Mutating a minibinder against a CBS domain-containing protein

The target is a CBS domain-containing protein: MKTDVIASIMTKNVICVSPKQKLLDVKHIYEKKNFHHHIPVTENDKLVGMISLADFMYGVNGAGPADDNEIYTKKAVEDIMMPHPKYVGPNETIDDIAEKLTKGRYRALPVVEDNKMIGIVTTADVIRYYLNKHK

The starting binder is: EEEEEEEEEEEEELEALRRALQRAREEAENRGSFLRAFIRAKQSIPKSMAKQFAEIVEDFWDEFLARQ

Folding the sequences together gives this model.
Amino acid sequence: MKTDVIASIMTKNVICVSPKQKLLDVKHIYEKKNFHHHIPVTENDKLVGMISLADFMYGVNGAGPADDNEIYTKKAVEDIMMPHPKYVGPNETIDDIAEKLTKGRYRALPVVEDNKMIGIVTTADVIRYYLNKHK
Amino acid sequence: EEEEEEEEEEEEELEALRRALQRAREEAENRGSFLRAFIRAKQSIPKSMAKQFAEIVEDFWDEFLARQ
């Protein structure tokens, strides 16, 4: 039986963007159904930033919904991302991560191993874990 | 007094925010794109509310994802 660590509940195969990608790419990612609202920003697999939906919505202030607006086609991810995001390791316990999420009021934390982004853990992942334990 | 004027301005801004959020919610339910509906709605709110609007939109998105 493995210990209950975040690697066992984290979301893998996370859609990421690079710092030089345009906001239009972020817009199209958010327009897809069933997508997480946090997008890690990576460069050579290293985590360099994060964009939340709130970051995106504030960052495109002044633009309407049309794709050809210069805000979407000319501004880059690095212009609006949160640099140096907080992250966690894959072997941290789920209880510790639950505490960090609630105390820091984070909705999601990227999971980093050996300087590479390998997943994301969300409040929903943690809640789902505890709900399943009460079965 | 100045306190009363500030309260009236805050109430007007909050009401504008509520109306924009309600219209966006209705549009999103009818047209199927939460992002586009909320981008359109943010054009009708005061700039002083832009950050608060962005944070509330994020909360609605969490509700949408929770249905999955």
């Amino acid at each position: 039986m493995k210990t209950d660590v975040i690697a066992s509940i984290m979301t893998k195969n996370v859609i990421c963007v690079s710092p030089k990608q345009k906001l239009l790419d972020v817009k199209h990612i958010y327009e897809k159904k069933n997508f997480h609202h946090h997008i890690p920003v990576t460069e050579n697999d290293k985590l360099v930033g994060m964009i939340s939906l709130a970051d995106f919505m504030y960052g495109v202030n002044g633009a309407g919904p049309a794709d050809d607006n210069e805000i979407y086609t000319k501004k880059a991810v690095e212009d609006i991302m949160m640099p140096h995001p907080k992250y966690v390791g894959p072997n941290e316990t789920i209880d510790d991560i639950a505490e960090k999420l609630t105390k820091g009021r984070y909705r999601a934390l990227p999971v980093v191993e050996d300087n590479k982004m390998i997943g994301i853990v969300t409040t929903a992942d943690v809640i789902r874990y505890y709900l399943n334990k009460h079965k | 007094e100045e306190e009363e004027e500030e309260e009236e301005e805050e109430e007007e801004e909050l009401e504008a925010l509520r109306r924009a959020l309600q219209r966006a919610r209705e549009e999103a339910e009818n047209r199927g794109s939460f992002l586009r509906a909320f981008i359109r709605a943010k054009q009708s709110i005061p700039k002083s509310m832009a950050k608060q609007f962005a944070e509330i939109v994020e909360d609605f998105w969490d509700e949408f994802l929770a249905r999955q």

All structures and binding effects described here are computed predictions, not experimental measurements.

Should Ile39Phe/Phe64Tyr go into the starting binder, our first reference?

Result: No; predicted binding is far worse. Binder Ile39, in helix 2, nestles against target Met57, Gly64 and Pro65, while Phe64 in helix 3 only grazes target Lys33. The mutant has no reliable bound arrangement. An aromatic ring may crowd position 39, though neither mutation is tested alone.

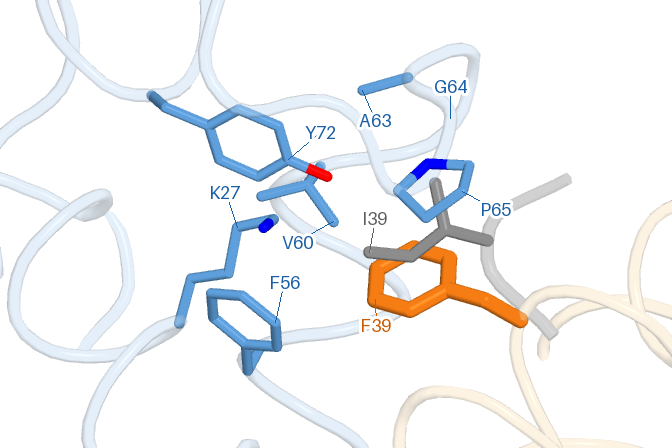
Ile39Phe, with the old side chain gray, the new one orange, and target residues including Phe56, Gly64 and Pro65 blue. Each close-up shows one of several predicted models, with close polar atoms joined by dashes; the text follows the consensus of the predictions, so the two can differ.

Does Arg36Phe/Gln43Glu weaken or strengthen the binder's grip?

Result: It greatly weakens the predicted grip. In binder helix 2, Arg36 forms salt bridges with target Glu31 and Asp67 and hydrogen-bonds to the Pro65 backbone, while binder Gln43 rests on target Gly64. Phenylalanine cannot supply those polar bonds, and glutamate adds negative charge. Either could explain why no convincing complex emerges.

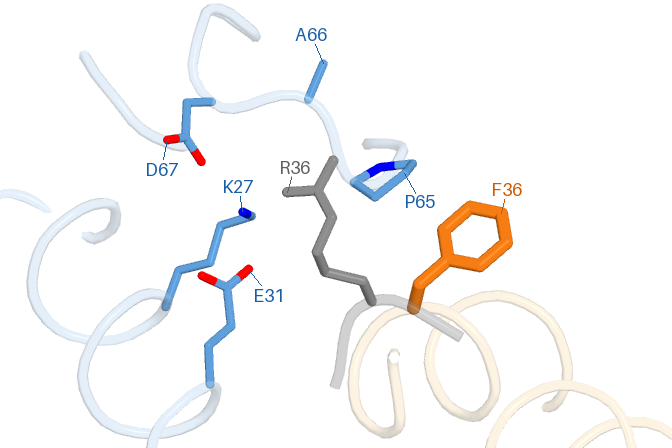
Arg36Phe with target Glu31, Pro65 and Asp67.

How does the Leu65Pro/Gln68Lys design bind compared with the reference?

Result: It is predicted to bind about equally well and is not kept. At the binder's C-terminus, Leu65 lies against target Asn34 and Gln68 brushes it. Neither replacement holds a contact, and binder Asp62 loses its salt bridge to target Arg107. Proline disrupts helices but may be tolerable this near the end.

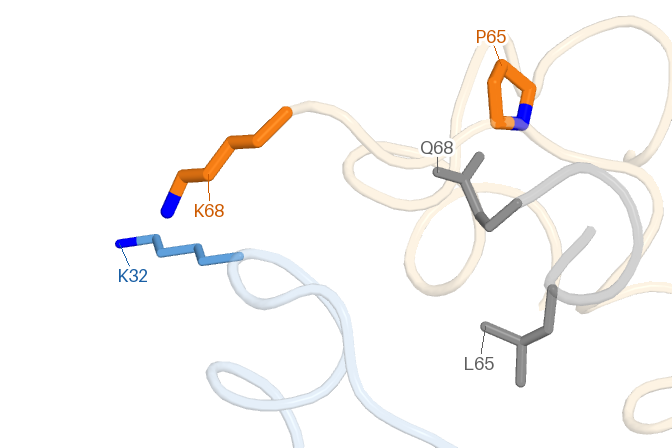
Leu65Pro/Gln68Lys near target Lys32, with the old binder overlaid on the new pose.

Should Asp62Glu be carried forward?

Result: Yes; it improves predicted binding and joins the reference. In binder helix 3, Asp62 hydrogen-bonds to target His37 and pairs with target Arg107. Glutamate gives up the hydrogen bond but keeps the salt bridge and also packs against the arginine. Its extra methylene probably lets the same charge sit more comfortably.

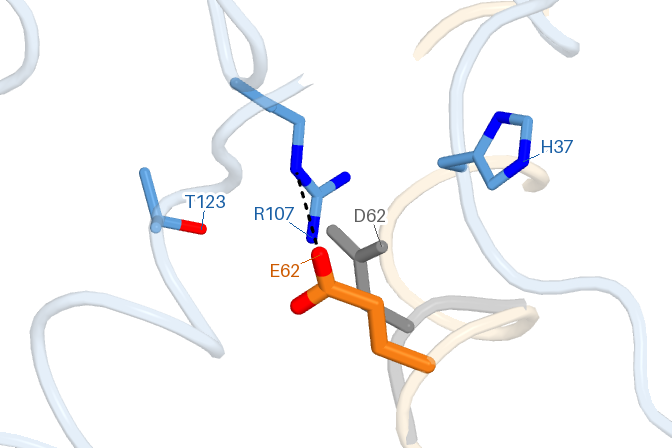
Asp62Glu with target His37, Arg107 and Thr123.

Does Leu35Gln/Ile39Thr loosen or tighten the binder's hold?

Result: It loosens the modelled hold severely, leaving no dependable pose. Binder Leu35 meets target Lys27, Glu31 and Phe56, and a helical turn away binder Ile39 covers target Met57, Gly64 and Pro65. Both replacements are more polar, which probably spoils this hydrophobic face of helix 2.

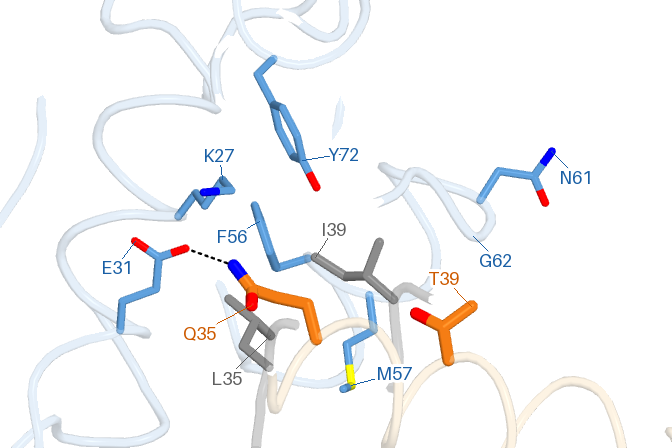
Leu35Gln/Ile39Thr with target Lys27, Glu31, Phe56 and Met57.

How does the Val57Tyr design compare with the reference?

Result: It is predicted to bind far more weakly. Binder Val57, in helix 3, sits against target Leu53, a natural pairing of aliphatic side chains. With tyrosine the binder cannot be placed confidently, suggesting too little room for a large ring with a polar tip.

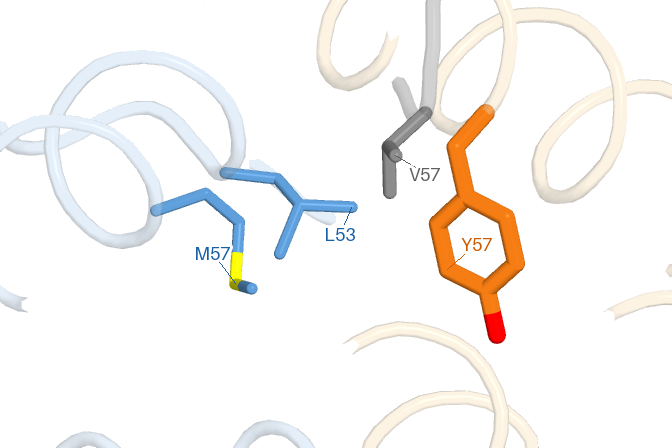
Val57Tyr with target Leu53 and Met57.

Does Leu35Gln/Ala50Ser belong in the next round?

Result: No; predicted binding falls sharply, and the binder's placement becomes uncertain. In the reference, binder Leu35 touches target Lys27, Glu31 and Phe56, and Ala50 in helix 3 lies on target Tyr58. Burying polar groups at either spot may be costly. Both designs containing Leu35Gln fare badly, but neither isolates it.

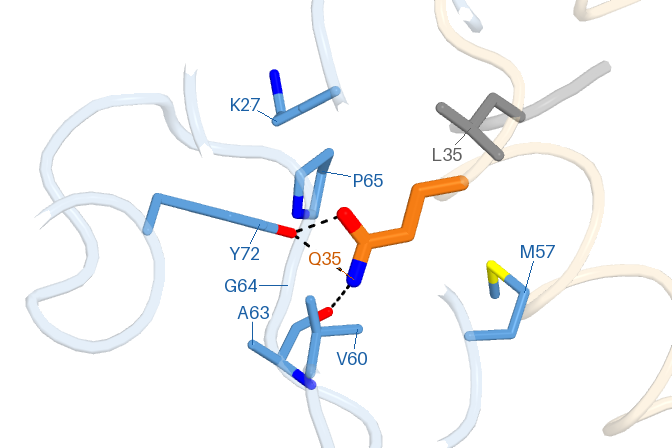
Leu35Gln with target Lys27, Met57 and Pro65.

Is the grip weaker or stronger with Ile39Tyr?

Result: It is predicted to be much weaker, with no credible docking. This single mutation shows that binder position 39 is sensitive in its own right. Isoleucine fits against target Met57, Gly64 and Pro65, where the closeness of the target's loop probably excludes a rigid aromatic ring.

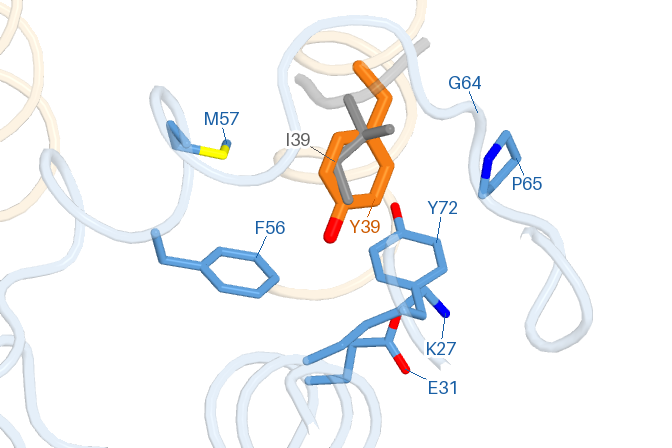
Ile39Tyr with target Met57, Gly64 and Pro65.

How well does Phe38Leu/Asp59Tyr bind relative to the reference?

Result: It is expected to bind more weakly. Binder position 38 only skims target Met57 with either side chain. In helix 3, binder Asp59 has a salt bridge to target Arg107, which tyrosine scarcely reaches. Losing that charge pair is a plausible cause, though binder Leu35 and Lys51 also lose packing, and Phe38Leu may contribute.

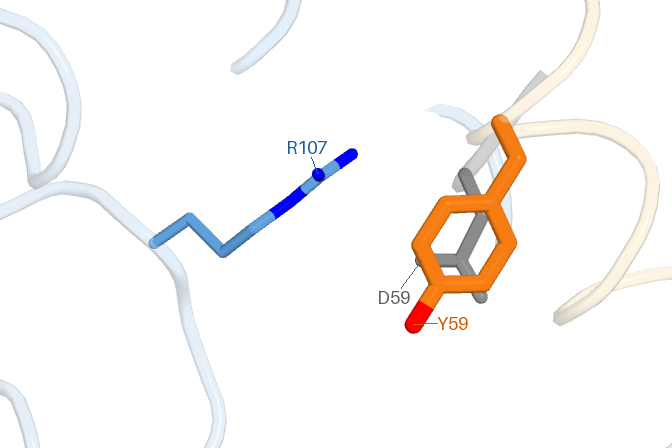
Asp59Tyr with target Arg107.

Should Lys42Asn/Glu58Phe-type changes be judged by position alone? Here the mutations are only Glu58Phe/Leu65Lys: should this pair be adopted?

Result: No; it badly undermines predicted binding, and no trustworthy pose remains. Binder Glu58, midway along helix 3, hydrogen-bonds to target His38, Ser52 and the Ala54 backbone, while binder Leu65 leans on target His36. Phenylalanine cannot reproduce that network. Since position 65 tolerates an earlier replacement, Glu58Phe is the likelier cause.

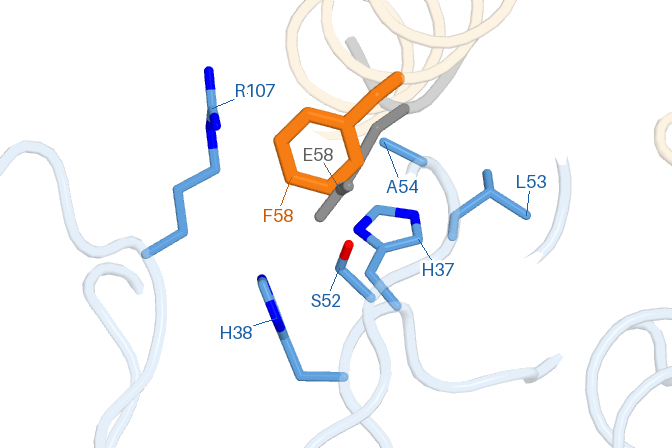
Glu58Phe with target His38, Ser52, Ala54 and Arg107.

Does Lys42Asn/Lys51Arg weaken or strengthen the interaction?

Result: It strengthens the predicted interaction, and both mutations enter the reference. In helix 2, binder Lys42 contacts target Met57 and Val60. Asn42 instead hydrogen-bonds to the target's Met57 backbone and Asn61, while its own backbone bonds to target Asn61 and Gly62. In helix 3, Arg51 retains lysine's packing on target Tyr58 and adds a salt bridge to target Asp55. The short amide seems suited to the loop and the guanidinium to the acid, so either may drive the gain.

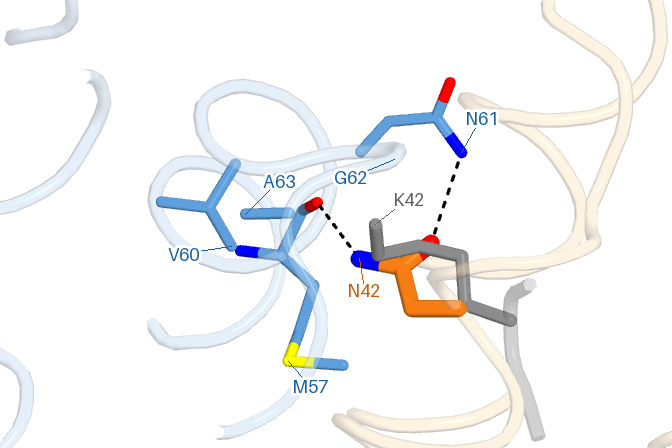
Lys42Asn with target Met57, Val60, Asn61 and Gly62.

How does binding of Glu3Ser/Gly32Lys compare with the reference?

Result: It is predicted to be tighter, and this design becomes the reference. Binder position 3, in helix 1, makes no lasting target contact before or after. In helix 2, Lys32 just reaches target Glu31, which glycine does not. These contacts hardly explain the gain; a steadier helix or more favorable overall charge might.

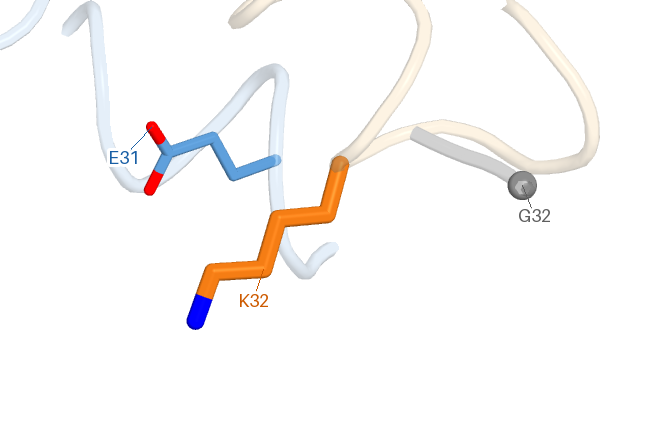
Gly32Lys near target Glu31, with the old binder superimposed on the new pose.

Should Ile39Leu/Ala54Gly go forward?

Result: No; computed binding is far poorer. Binder Leu39 keeps isoleucine's target partners, Lys27, Met57, Gly64 and Pro65. Binder Ala54, in helix 3, tucks against target Ala54, Met57 and Tyr58, and glycine loses most of that contact. Binder Glu58 also loses its bonds to target His38 and Ser52. Removing the methyl group may leave a gap and loosen the helix.

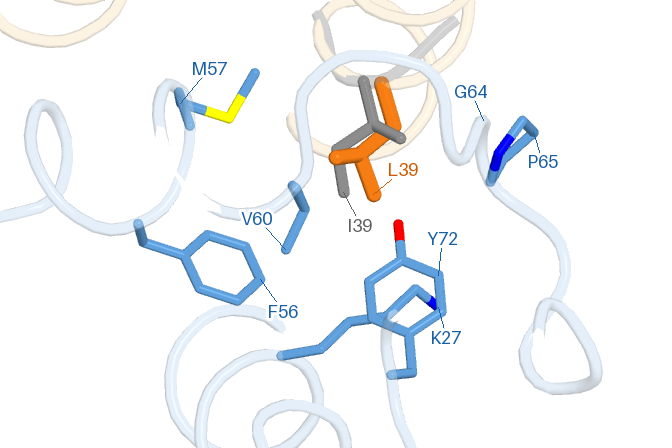
Ile39Leu with target Lys27, Met57, Gly64 and Pro65.

Does Arg31Asn/Ile39Leu make the grip firmer or looser?

Result: The predicted grip is looser. Binder Arg31, in helix 2, hydrogen-bonds to the target backbone at Lys33 and Phe35. The shorter asparagine instead meets target Glu31 and the Lys32 backbone, while binder Leu39 again keeps the same partners. Lost reach at 31 or altered branching at 39 could be responsible.

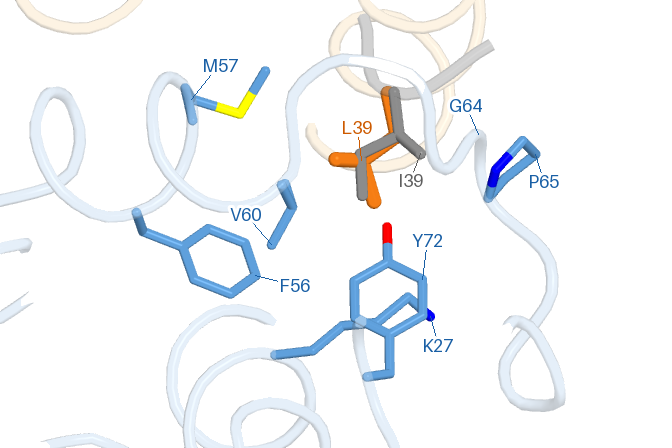
Ile39Leu with target Lys27, Phe56, Met57 and Pro65.

How does the Arg25Lys/Arg36Ser design fare against the reference?

Result: It is modelled as binding much more weakly. Binder position 25, in helix 1, has no stable target contact either way. Binder Arg36 now simply packs against target Pro65, which serine hardly touches, and binder Ile39 loses contact with target Lys27 in the mutant. Arginine's length may support this patch, though the contact changes seem modest for so large a drop.

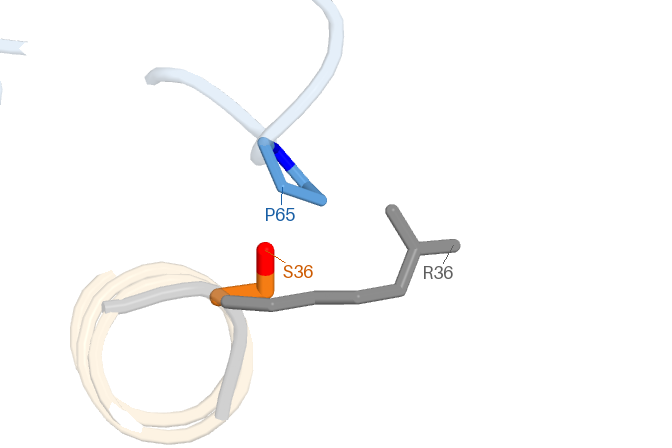
Arg36Ser with target Pro65.

Is Arg36Phe/Ile45Ser worth keeping?

Result: No; predicted binding drops steeply, with no well-defined complex. In the reference, binder Arg36 rests on target Pro65, and the binder's loop residue Ile45 bonds through its backbone to target Asn61. Serine could make that bond but may change the loop's shape. Every design replacing Arg36 suffers, although always alongside another mutation.

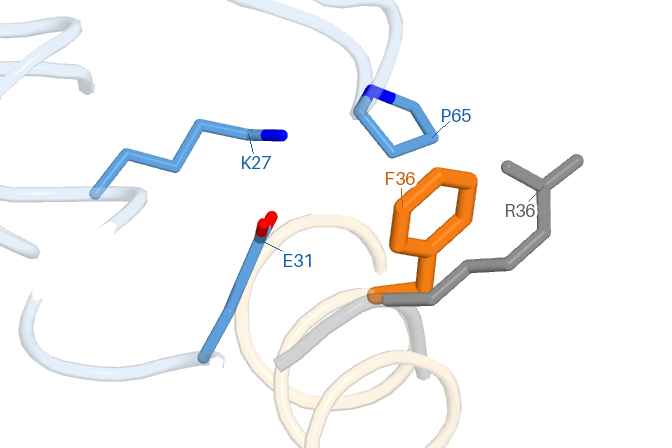
Arg36Phe with target Lys27, Glu31 and Pro65.

Does Arg31Asn/Ala54Gly weaken or strengthen the hold?

Result: It greatly weakens the expected hold. Binder Asn31 again trades backbone bonds at target Lys33 and Phe35 for one at Lys32, and binder Gly54 only grazes target Ala54 and Met57. Both designs with Ala54Gly fall further than Arg31Asn/Ile39Leu, which suggests, without isolating it, that glycine is the most damaging of these mutations.

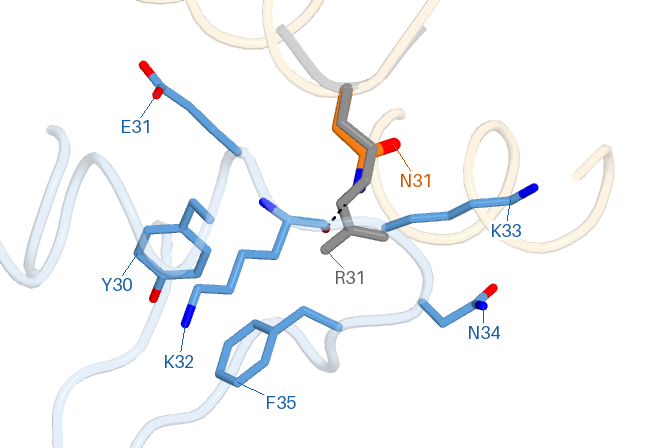
Arg31Asn with target Glu31, Lys32, Lys33 and Phe35.

How does the Arg51Tyr/Phe53Tyr design bind compared with the reference?

Result: It is predicted to bind far more weakly. Binder Tyr51 still lies against target Tyr58 but cannot form arginine's salt bridge with target Asp55. Binder position 53 only brushes target Met57 with either ring. The lost charge pair is a likely cause, though the added hydroxyl at 53 could disturb the binder's own packing.

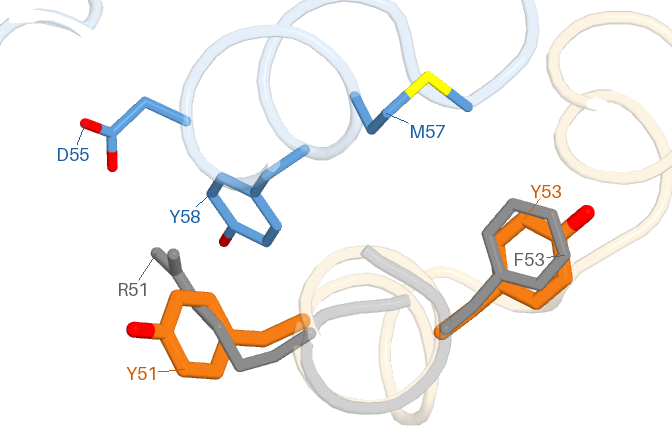
Arg51Tyr/Phe53Tyr with target Asp55, Met57 and Tyr58.

The best design carries Glu3Ser/Gly32Lys/Lys42Asn/Lys51Arg/Asp62Glu and is predicted to bind far better than the starting binder: EESEEEEEEEEEELEALRRALQRAREEAENRKSFLRAFIRANQSIPKSMARQFAEIVEDFWEEFLARQ

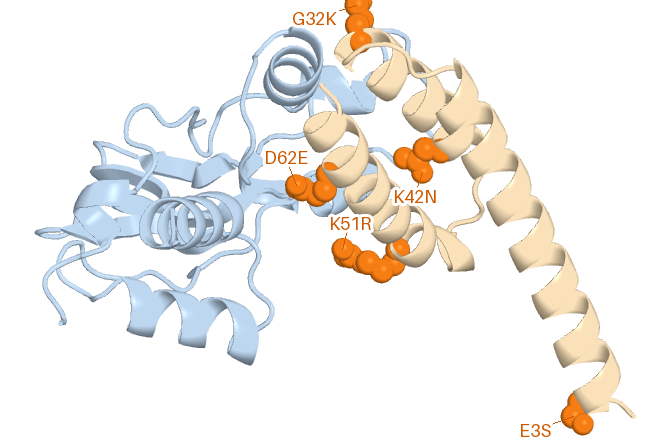
The final complex, with the target pale blue, the binder pale orange and the side chains that differ from the start as orange spheres.

The predictions favor a binder that covers the target's Tyr30, Leu53, Met57, Tyr58 and Pro65 with closely fitted nonpolar groups: leucine at 35, isoleucine at 39, alanine at 50 and 54, valine at 57 and the unvaried tryptophan at 61. Around this core, they favor binder Glu58 bonding to target His38 and Ser52, with acids at 59 and 62 toward target Arg107 and glutamate preferred at 62. They also favor binder Asn42 against the target's Asn61 loop, and arginines at 31, 36 and 51, reaching the target's Lys33 and Phe35 backbone, Pro65 and Asp55 respectively.

The clearest substitutions to avoid are tyrosines at binder positions 39 and 57. Paired mutations also argue against polar residues at 35 and 39, glycine at 54, and removing the charges at 36, 51, 58 or 59, while the binder's C-terminal tip appears more forgiving.